# Side-chain changes in a minibinder against a Myroides beta-lactamase

## The starting design

The target is a beta-lactamase from Myroides, possibly a single domain of the protein. The binder is a helical miniprotein of 71 residues.

Target sequence: MYKFLSSILLLASTTFVFAQSKPLKVEKLQDNIYVYITYQMYNGVEYSSNALYIVTDEGAILIDTPWDKEQNDPLVEHIRKQHNKEVKWVITTHFHEDRSGGLDYFRKAGAETYTYALTNEILKNRNEPQAEFTFGKEKHFTFGKEEIVVYFLGEGHSKDNTVVWFPKEKVLYGGCLIKSAEATDIGYIGDGNTDAWPATIKAVKSKFKQAKTVIPGHDNWNQSGHIENTERILSAYNAQKVKNNKQI

Starting binder sequence: SESEVKQAYKIFKRFGNSAKMVELAKQLFEESPKMGEAEREALKELIEDMLEMGPLNPEQRKELEKMLKEL

Predicted complex (target, then binder):
């Protein structure tokens, strides 16, 4: 009788580990650019994070790292299997775990790792793994034949958030600075600056008028209107902040 | 493995005071009588951070304040 109860307890333990994982999803954006999506799961609800990889003749470029670190190995194996390439370069767009959490993993896997200088300063002060190399507010990369420009245009979601521009493809990777067109709230701002974010979004909008595609940090990426919805949500957030302060 | 409150805190740290997050805090509060002292204390901390981060609409704020008071 008690042996059967012990077996049930062991099964319950394994069930908890299984329930915490969802495989990454890969979707082709265009040509050699792919969106990869990783998840955090809680109580049957999934929360997604968008990132990119780009296939070149010399290897793959990663823009941000998996949110779920258990997807680091599957991502590397997917790129090997589907494209016969190694991850050679990693760029992260701010210090949060869903962006920079895999820096040490990919460095140990043989990739060169890059981030904004302020991002590394924040990671250092938090005793978290840093990128090997840093860049200033505007950095032009050429990896194989792929041209990439990374910009810091101001504080927003975080104090260090950068965006990634693909001038040939006319793709803007907004990361967490840009909310999805379906988002209804501004999200976590504990490390951000909602007073500066409106000006940062205006700078993004002005600089990237030629963008054909914009990729938000979370939720459905395959829509238009991400920048505009970010402006609307941010305006509503700031208006509600004023209203809440009056009621204190 | 992680406690329910610790998993909820990870969601909060990524999505803030979303409608999903407020509902999650309410569900955890309803479960709080069955929680151990350490997990109830973690829930208090989560709700305090949610109230501090704002904005919440007035009804959401009042609900969270009531939950915190009862914990």
């Amino acid at each position: 009788m008690y042996k059967f109860l012990s077996s049930i307890l062991l099964l319950a333990s394994t069930t908890f580990v299984f329930a915490q994982s969802k495989p990454l999803k890969v979707e082709k954006l265009q040509d050699n650019i792919y969106v990869y999506i990783t998840y955090q799961m809680y109580n049957g609800v999934e929360y997604s994070s968008n990132a990119l990889y780009i296939v070149t003749d010399e290897g793959a470029i990663l823009i941000d790292t998996p949110w779920d670190k258990e997807q680091n190995d599957p991502l590397v194996e997917h790129i090997r299997k589907q494209h016969n390439k190694e991850v050679k370069w990693v760029i992260t767009t701010h210090f949060h775990e869903d962006r920079s959490g895999g820096l040490d993993y990919f460095r140990k896997a043989g990739a060169e790792t890059y981030t904004y200088a302020l991002t590394n300063e924040i990671l250092k002060n938090r005793n978290e793994p840093q990128a090997e190399f840093t860049f200033g507010k505007e950095k032009h990369f050429t990896f194989g034949k792929e041209e990439i420009v990374v910009y810091f245009l101001g504080e927003g979601h975080s104090k260090d958030n950068t965006v990634v521009w693909f001038p040939k493809e006319k793709v803007l990777y907004g990361g967490c600075l840009i909310k999805s067109a379906e988002a209804t709230d501004i999200g976590y701002i504990g490390d951000g600056n909602t007073d500066a974010w409106p000006a940062t979004i205006k700078a993004v909008k002005s600089k990237f008028k030629q963008a054909k595609t914009v990729i938000p940090g979370h939720d459905n990426w395959n829509q238009s209107g991400h920048i505009e919805n970010t402006e609307r949500i941010l305006s509503a957030y700031n208006a509600q902040k004023v209203k809440n302060n009056k009621q204190i | 493995s992680e406690s329910e409150v610790k998993q909820a805190y990870k969601i909060f740290k990524r999505f803030g005071n979303s409608a999903k997050m407020v509902e999650l805090a309410k569900q955890l509060f309803e479960e709080s009588p069955k929680m151990g002292e350490a997990e109830r204390e973690a829930l208090k901390e989560l709700i305090e951070d949610m109230l501090e981060m704002g904005p919440l609409n007035p009804e959401q704020r009042k609900e969270l304040e009531k939950m915190l008071k009862e914990l």

The structures and binding effects described here are computed, and none has been measured. At the outset, the binder has no reliably modelled position on the target. Each round mutates a binder residue in the best design so far and compares the result with that design.

## Helix 1 and the adjoining loop

Round 1 makes K10->S in helix 1, and the best estimate is that binding stays about the same. Serine replaces a long, positively charged side chain with a short, neutral one. Neither version docks convincingly, so there are no dependable contacts to compare. The starting design is retained.

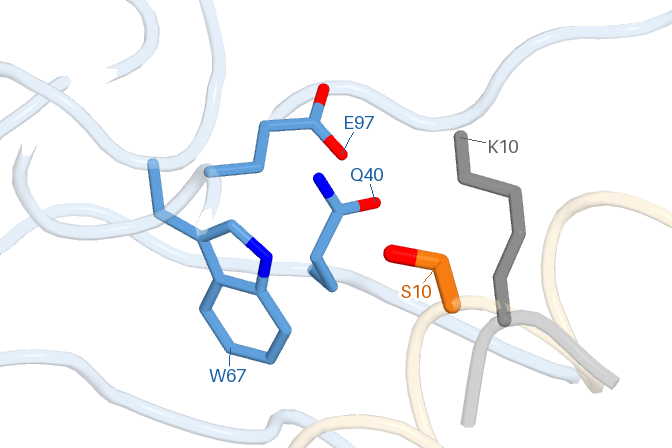
K10->S with target Q40, W67 and E97, showing the old side chain in gray, the new one in orange and the target's residues in blue. The close-ups each come from a single predicted structure, whose polar contacts are dashed; the text follows the consensus of the predictions, so the two can differ.

In round 2, G16->V in the loop after helix 1 is predicted to be affinity-reducing. Glycine can adopt backbone angles that are difficult for a branched valine, so the loop may be strained. That remains conjecture, because the pose is uncertain with either residue. The mutation is dropped.

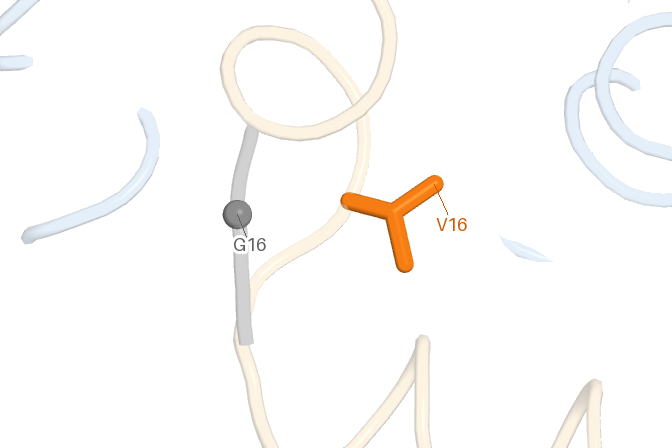
G16->V, with the old binder laid onto the new pose and no target residue near enough to draw.

F15->H, the helix 1 mutation in round 3, is expected to improve binding greatly. With phenylalanine the binder has no settled pose, whereas H15 rests against target Y47, W67, H218 and D219 and hydrogen-bonds to D219. Histidine keeps a flat ring for packing and adds nitrogens that can pair with a carboxylate, which plausibly suits this partly aromatic, partly polar site. The mutant becomes the best design so far.

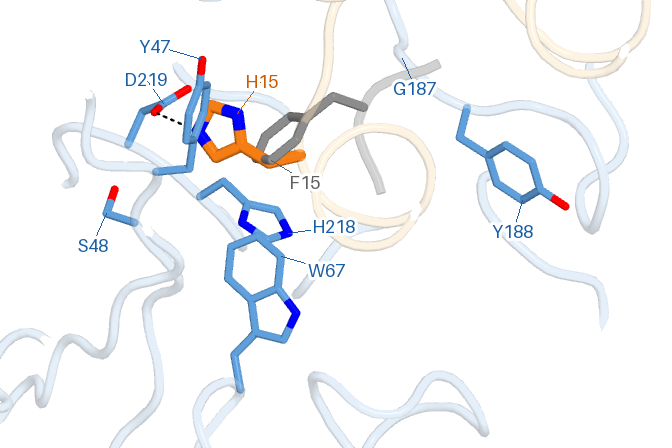
F15->H among target Y47, S48, W67, G187, Y188, H218 and D219.

Round 4 makes Q7->K in helix 1, and the prediction is that it weakens binding sharply. Q7 hydrogen-bonds to target Q40 and the backbone of M41 while lying against Y42, and lysine preserves these interactions. Elsewhere, binder K10 loses contact with target W67, and binder M21 with target G187. The local contacts do not explain the penalty, although a charged amine may suit this uncharged strand less well than an amide. Q7 stays.

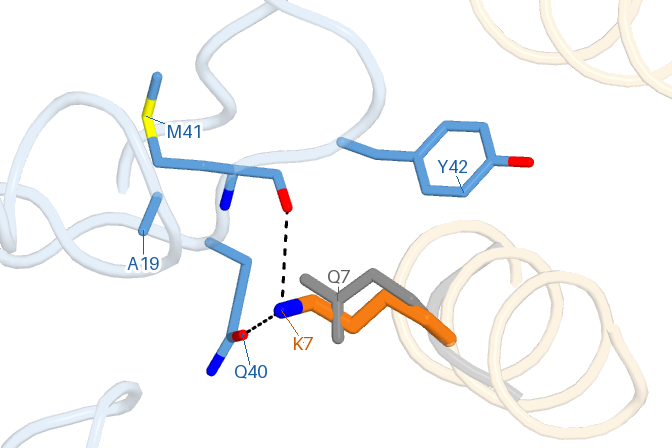
Q7->K with target A19, Q40, M41 and Y42.

In round 5, E4->M near the start of helix 1 is classed by the prediction as strongly affinity-reducing. E4 lies against target Y42 and hydrogen-bonds to it, while the methionine mutant can no longer be placed with confidence. Methionine is a poor hydrogen-bond partner, so the loss of that polar link may unsettle the complex. E4 is kept.

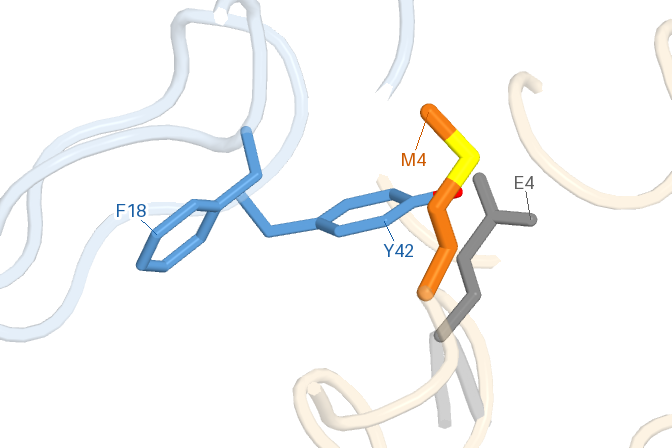
E4->M with target F18 and Y42.

R14->E, made in helix 1 in round 6, is expected to weaken binding greatly. R14 packs against target W67, H96, E97 and D98 and forms a salt bridge with E97. Glutamate keeps the backbone hydrogen bond to target H218 and finds the backbone of E97 and D98, but it brings a negative charge close to their acidic side chains. Binder K13 also approaches the like-charged target R126, and binder H15 loses contact with target W67. Replacing attraction with repulsion is the likely main cost, and R14 remains.

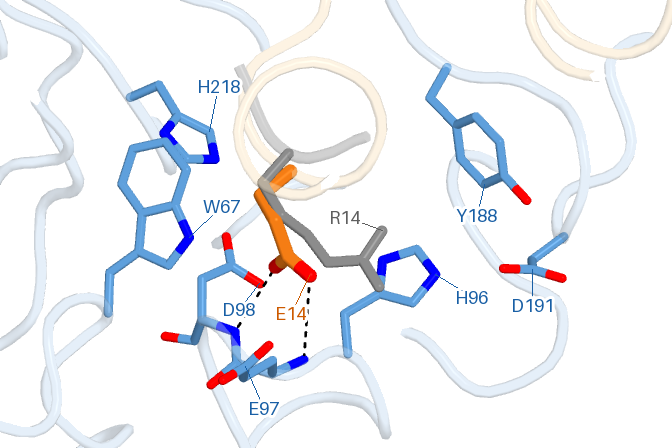
R14->E with target W67, H96, E97, D98 and H218.

## Helix 2

Round 7 makes L24->V in helix 2, and the prediction is that it strengthens binding. Both side chains touch target Y42, so the visible differences lie elsewhere. Binder I11 gains contact with target Q40, binder P55 meets target I186, and binder N17 hydrogen-bonds to target T184. Packing is lost between binder E4 and target Y42, and between binder M21 and target G187. The shorter side chain may let the binder settle more favorably across the site. The design carrying F15->H/L24->V is now the best so far.

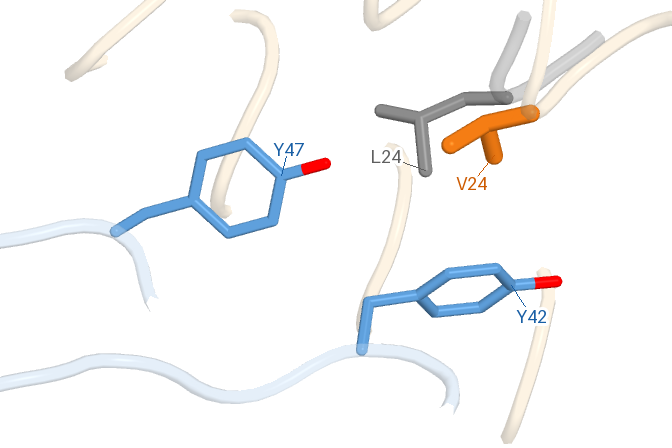
L24->V with target Y42 and Y47.

In round 8, S18->N at the start of helix 2 falls in the strongly affinity-reducing class of predictions. The backbone hydrogen bond to target D185 survives, and asparagine adds packing against that residue. However, the binder shifts: its Q7 loses contact with target Y42 and the M41 backbone, and its K10 leaves target Q40, although its A8 reaches target Y42. The larger side chain may gain a local contact at the expense of the overall fit. S18 is retained.

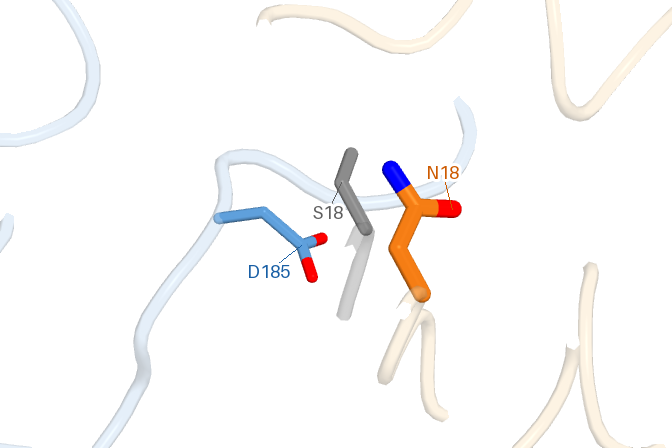
S18->N beside target D185.

## Around target Y188 and Q240

F12->W, the helix 1 mutation in round 9, is expected to weaken binding. Both rings pack against target Y188. With tryptophan, binder A8 gains contact with target Y42, but binder K10 separates from target Q40 and the hydrogen bond from binder N17 to target T184 disappears. The larger ring may disturb the seating of the helix and its loop. F12 stays.

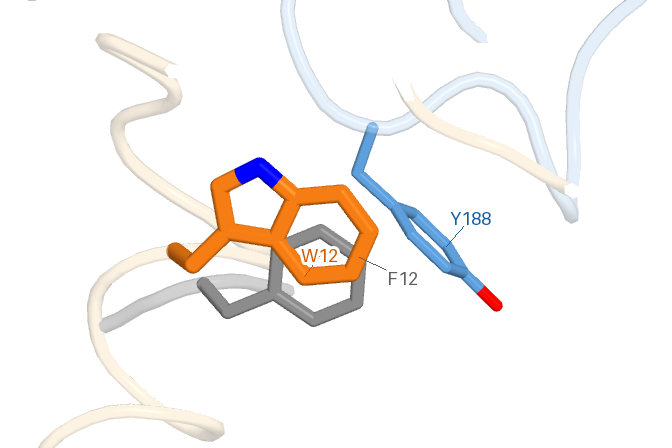
F12->W beside target Y188.

Round 10 makes P58->V in helix 4, and the best estimate is that it weakens binding severely. Proline sits against target Q240, which valine only grazes. Proline also restrains the backbone and is often favorable near the start of a helix, so both packing and local shape may suffer. The mutation is discarded.

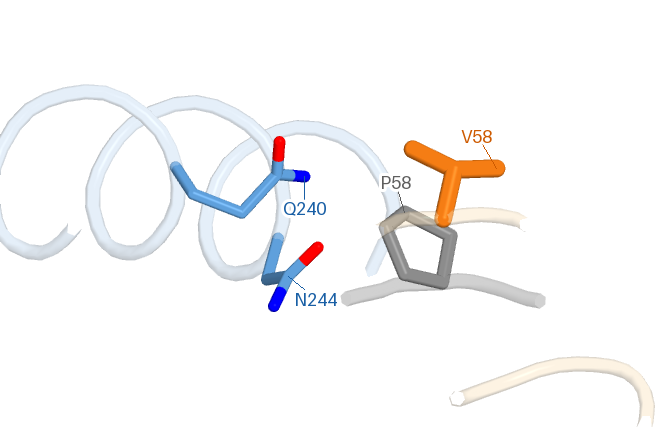
P58->V with target Q240 and N244.

In round 11, G54->W in the loop after helix 3 is predicted to be roughly affinity-neutral. Glycine makes only marginal contact with target I189, whereas tryptophan packs against target Y188. The pose shifts, and binder Q7 loses its interactions with target Q40, M41 and Y42. Binder A8 meets target Y42, while binder E2 and Y9 reach target L9 and F4, respectively. The gains and losses appear to cancel, and the best design so far is unchanged.

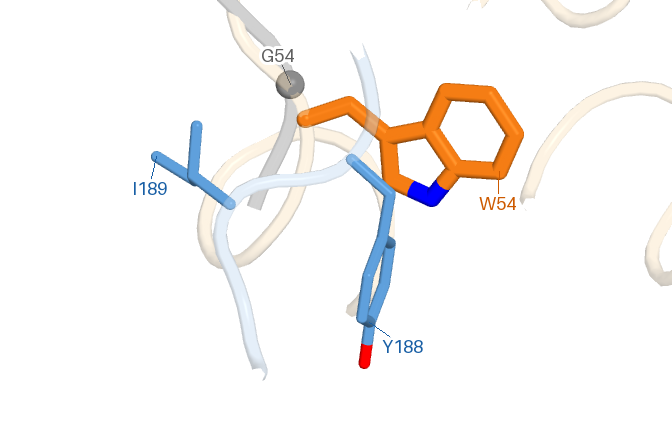
G54->W with target Y188 and I189.

F12->Y, made in helix 1 in round 12, is expected to weaken binding greatly. Tyrosine still packs against target Y188, but the hydrogen bond from binder N17 to target T184 is lost, as it is with tryptophan. Both replacements add size and a polar group, which suggests that the position prefers a plain phenyl ring. The contacts do not show why tyrosine costs more. F12 is again retained.

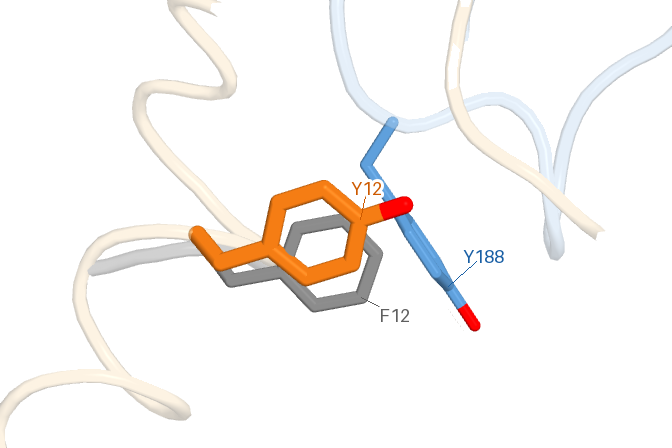
F12->Y beside target Y188.

Round 13 makes K13->R in helix 1, and the prediction is that it weakens binding. Arginine keeps both the positive charge and the packing against target Y188, and it adds a hydrogen bond to that residue. These contacts leave the decline unexplained, and they show that an added hydrogen bond need not improve a design. K13 remains.

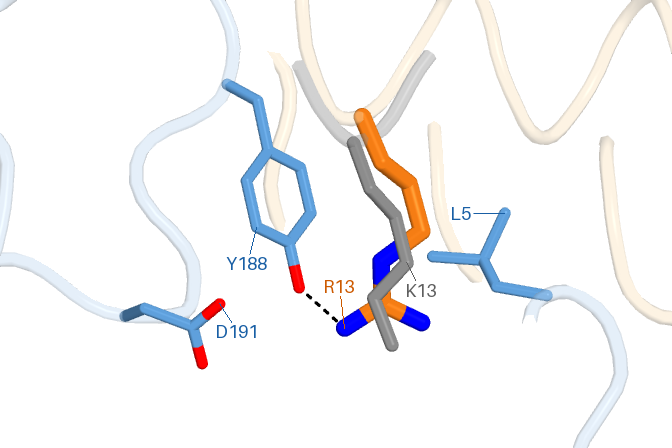
K13->R with target L5, Y188 and D191.

## Around target Y42, T184 and the N-terminal stretch

In round 14, A8->L in helix 1 is classed by the prediction as strongly affinity-reducing. Alanine just brushes target Y42, and leucine makes fuller contact with it. At the same time, binder K10 loses target Q40 and binder N17 loses its hydrogen bond to target T184. The added bulk may wedge the helix away from its other partners. A8 is kept.

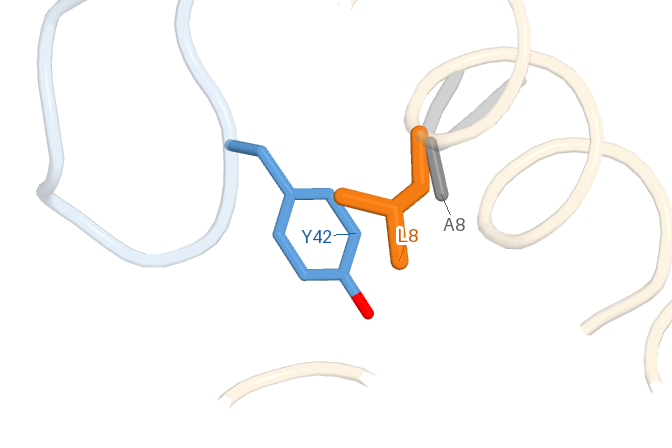
A8->L beside target Y42.

N17->L, made in round 15 in the loop between helices 1 and 2, is expected to weaken binding sharply. The hydrogen bond that N17 makes to target T184 is unavailable to a leucine side chain, and the mutant has no dependable pose. Asparagine also accommodates turn geometries more readily than leucine, so it may support both the contact and the loop. N17 stays.

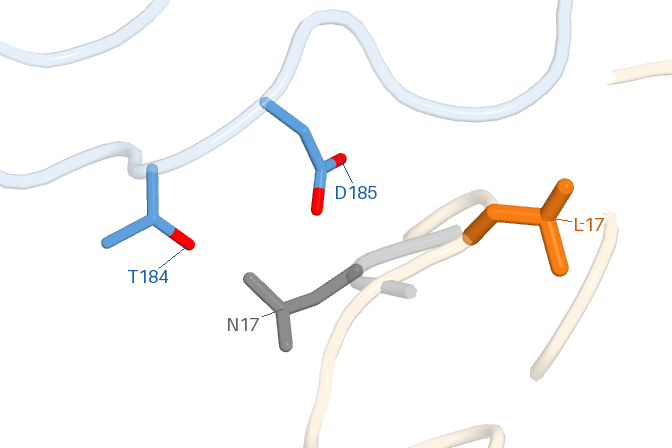
N17->L with target T184 and D185, the variant laid onto the earlier design's pose.

Round 16 makes S3->N in helix 1, and the best estimate is that binding is essentially unchanged. Serine has no consistent partner on the target, and asparagine only skims target F16 and F18. A polar exchange at the edge of the interface plausibly has little to gain or lose, and it is not carried forward.

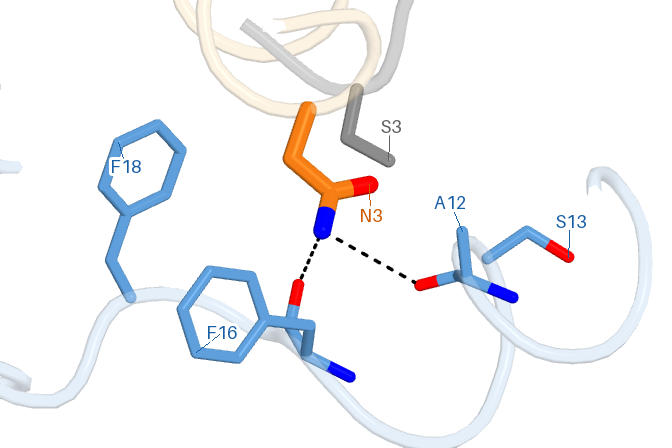
S3->N with target A12, S13, F16 and F18.

## The final complex

The best design overall carries F15->H/L24->V. It has a confidently modelled interface and is predicted to bind far better than the starting design.

Final binder sequence: SESEVKQAYKIFKRHGNSAKMVEVAKQLFEESPKMGEAEREALKELIEDMLEMGPLNPEQRKELEKMLKEL

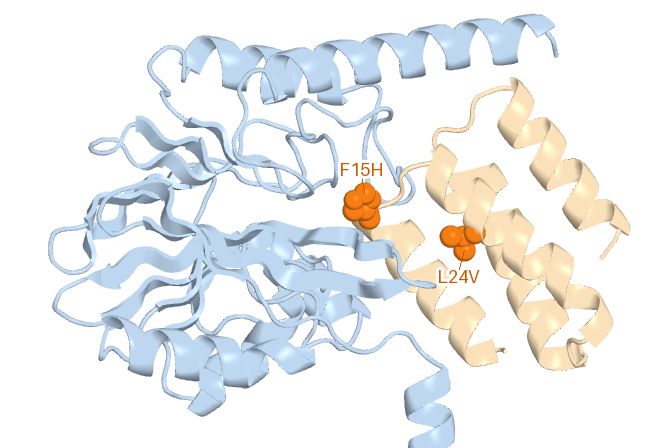
The final complex, with the target in pale blue, the binder in pale orange and the side chains that differ from the start as orange spheres.

## What the target wants from a binder

The predictions favor an interface centered on helix 1. Binder position 15 needs a ring that can also hydrogen-bond, with histidine packing against target Y47 and H218 and pairing with D219. Position 14 favors a long, positive side chain reaching target E97 and D98.

Along the target strand from Q40 to Y42, the favored binder residues are a neutral amide at position 7, a small alanine at 8 and a compact valine at 24, supported by I11. Glutamate is preferred to methionine at binder position 4, although it has no steady contact in the final model.

On the target loop from T184 to G190, the predictions favor binder N17 for its hydrogen bond to T184, a small S18 beside D185, and F12 and K13 against Y188. Binder M53 and P55 also cover this loop, though neither is tested, and binder P58 is favored against target Q240.

The changes to avoid are a negative charge at binder position 14, leucine in place of N17, and extra bulk at positions 8, 12 or 18. In these models, a new local contact is seldom worth disturbing the fit across the rest of the site.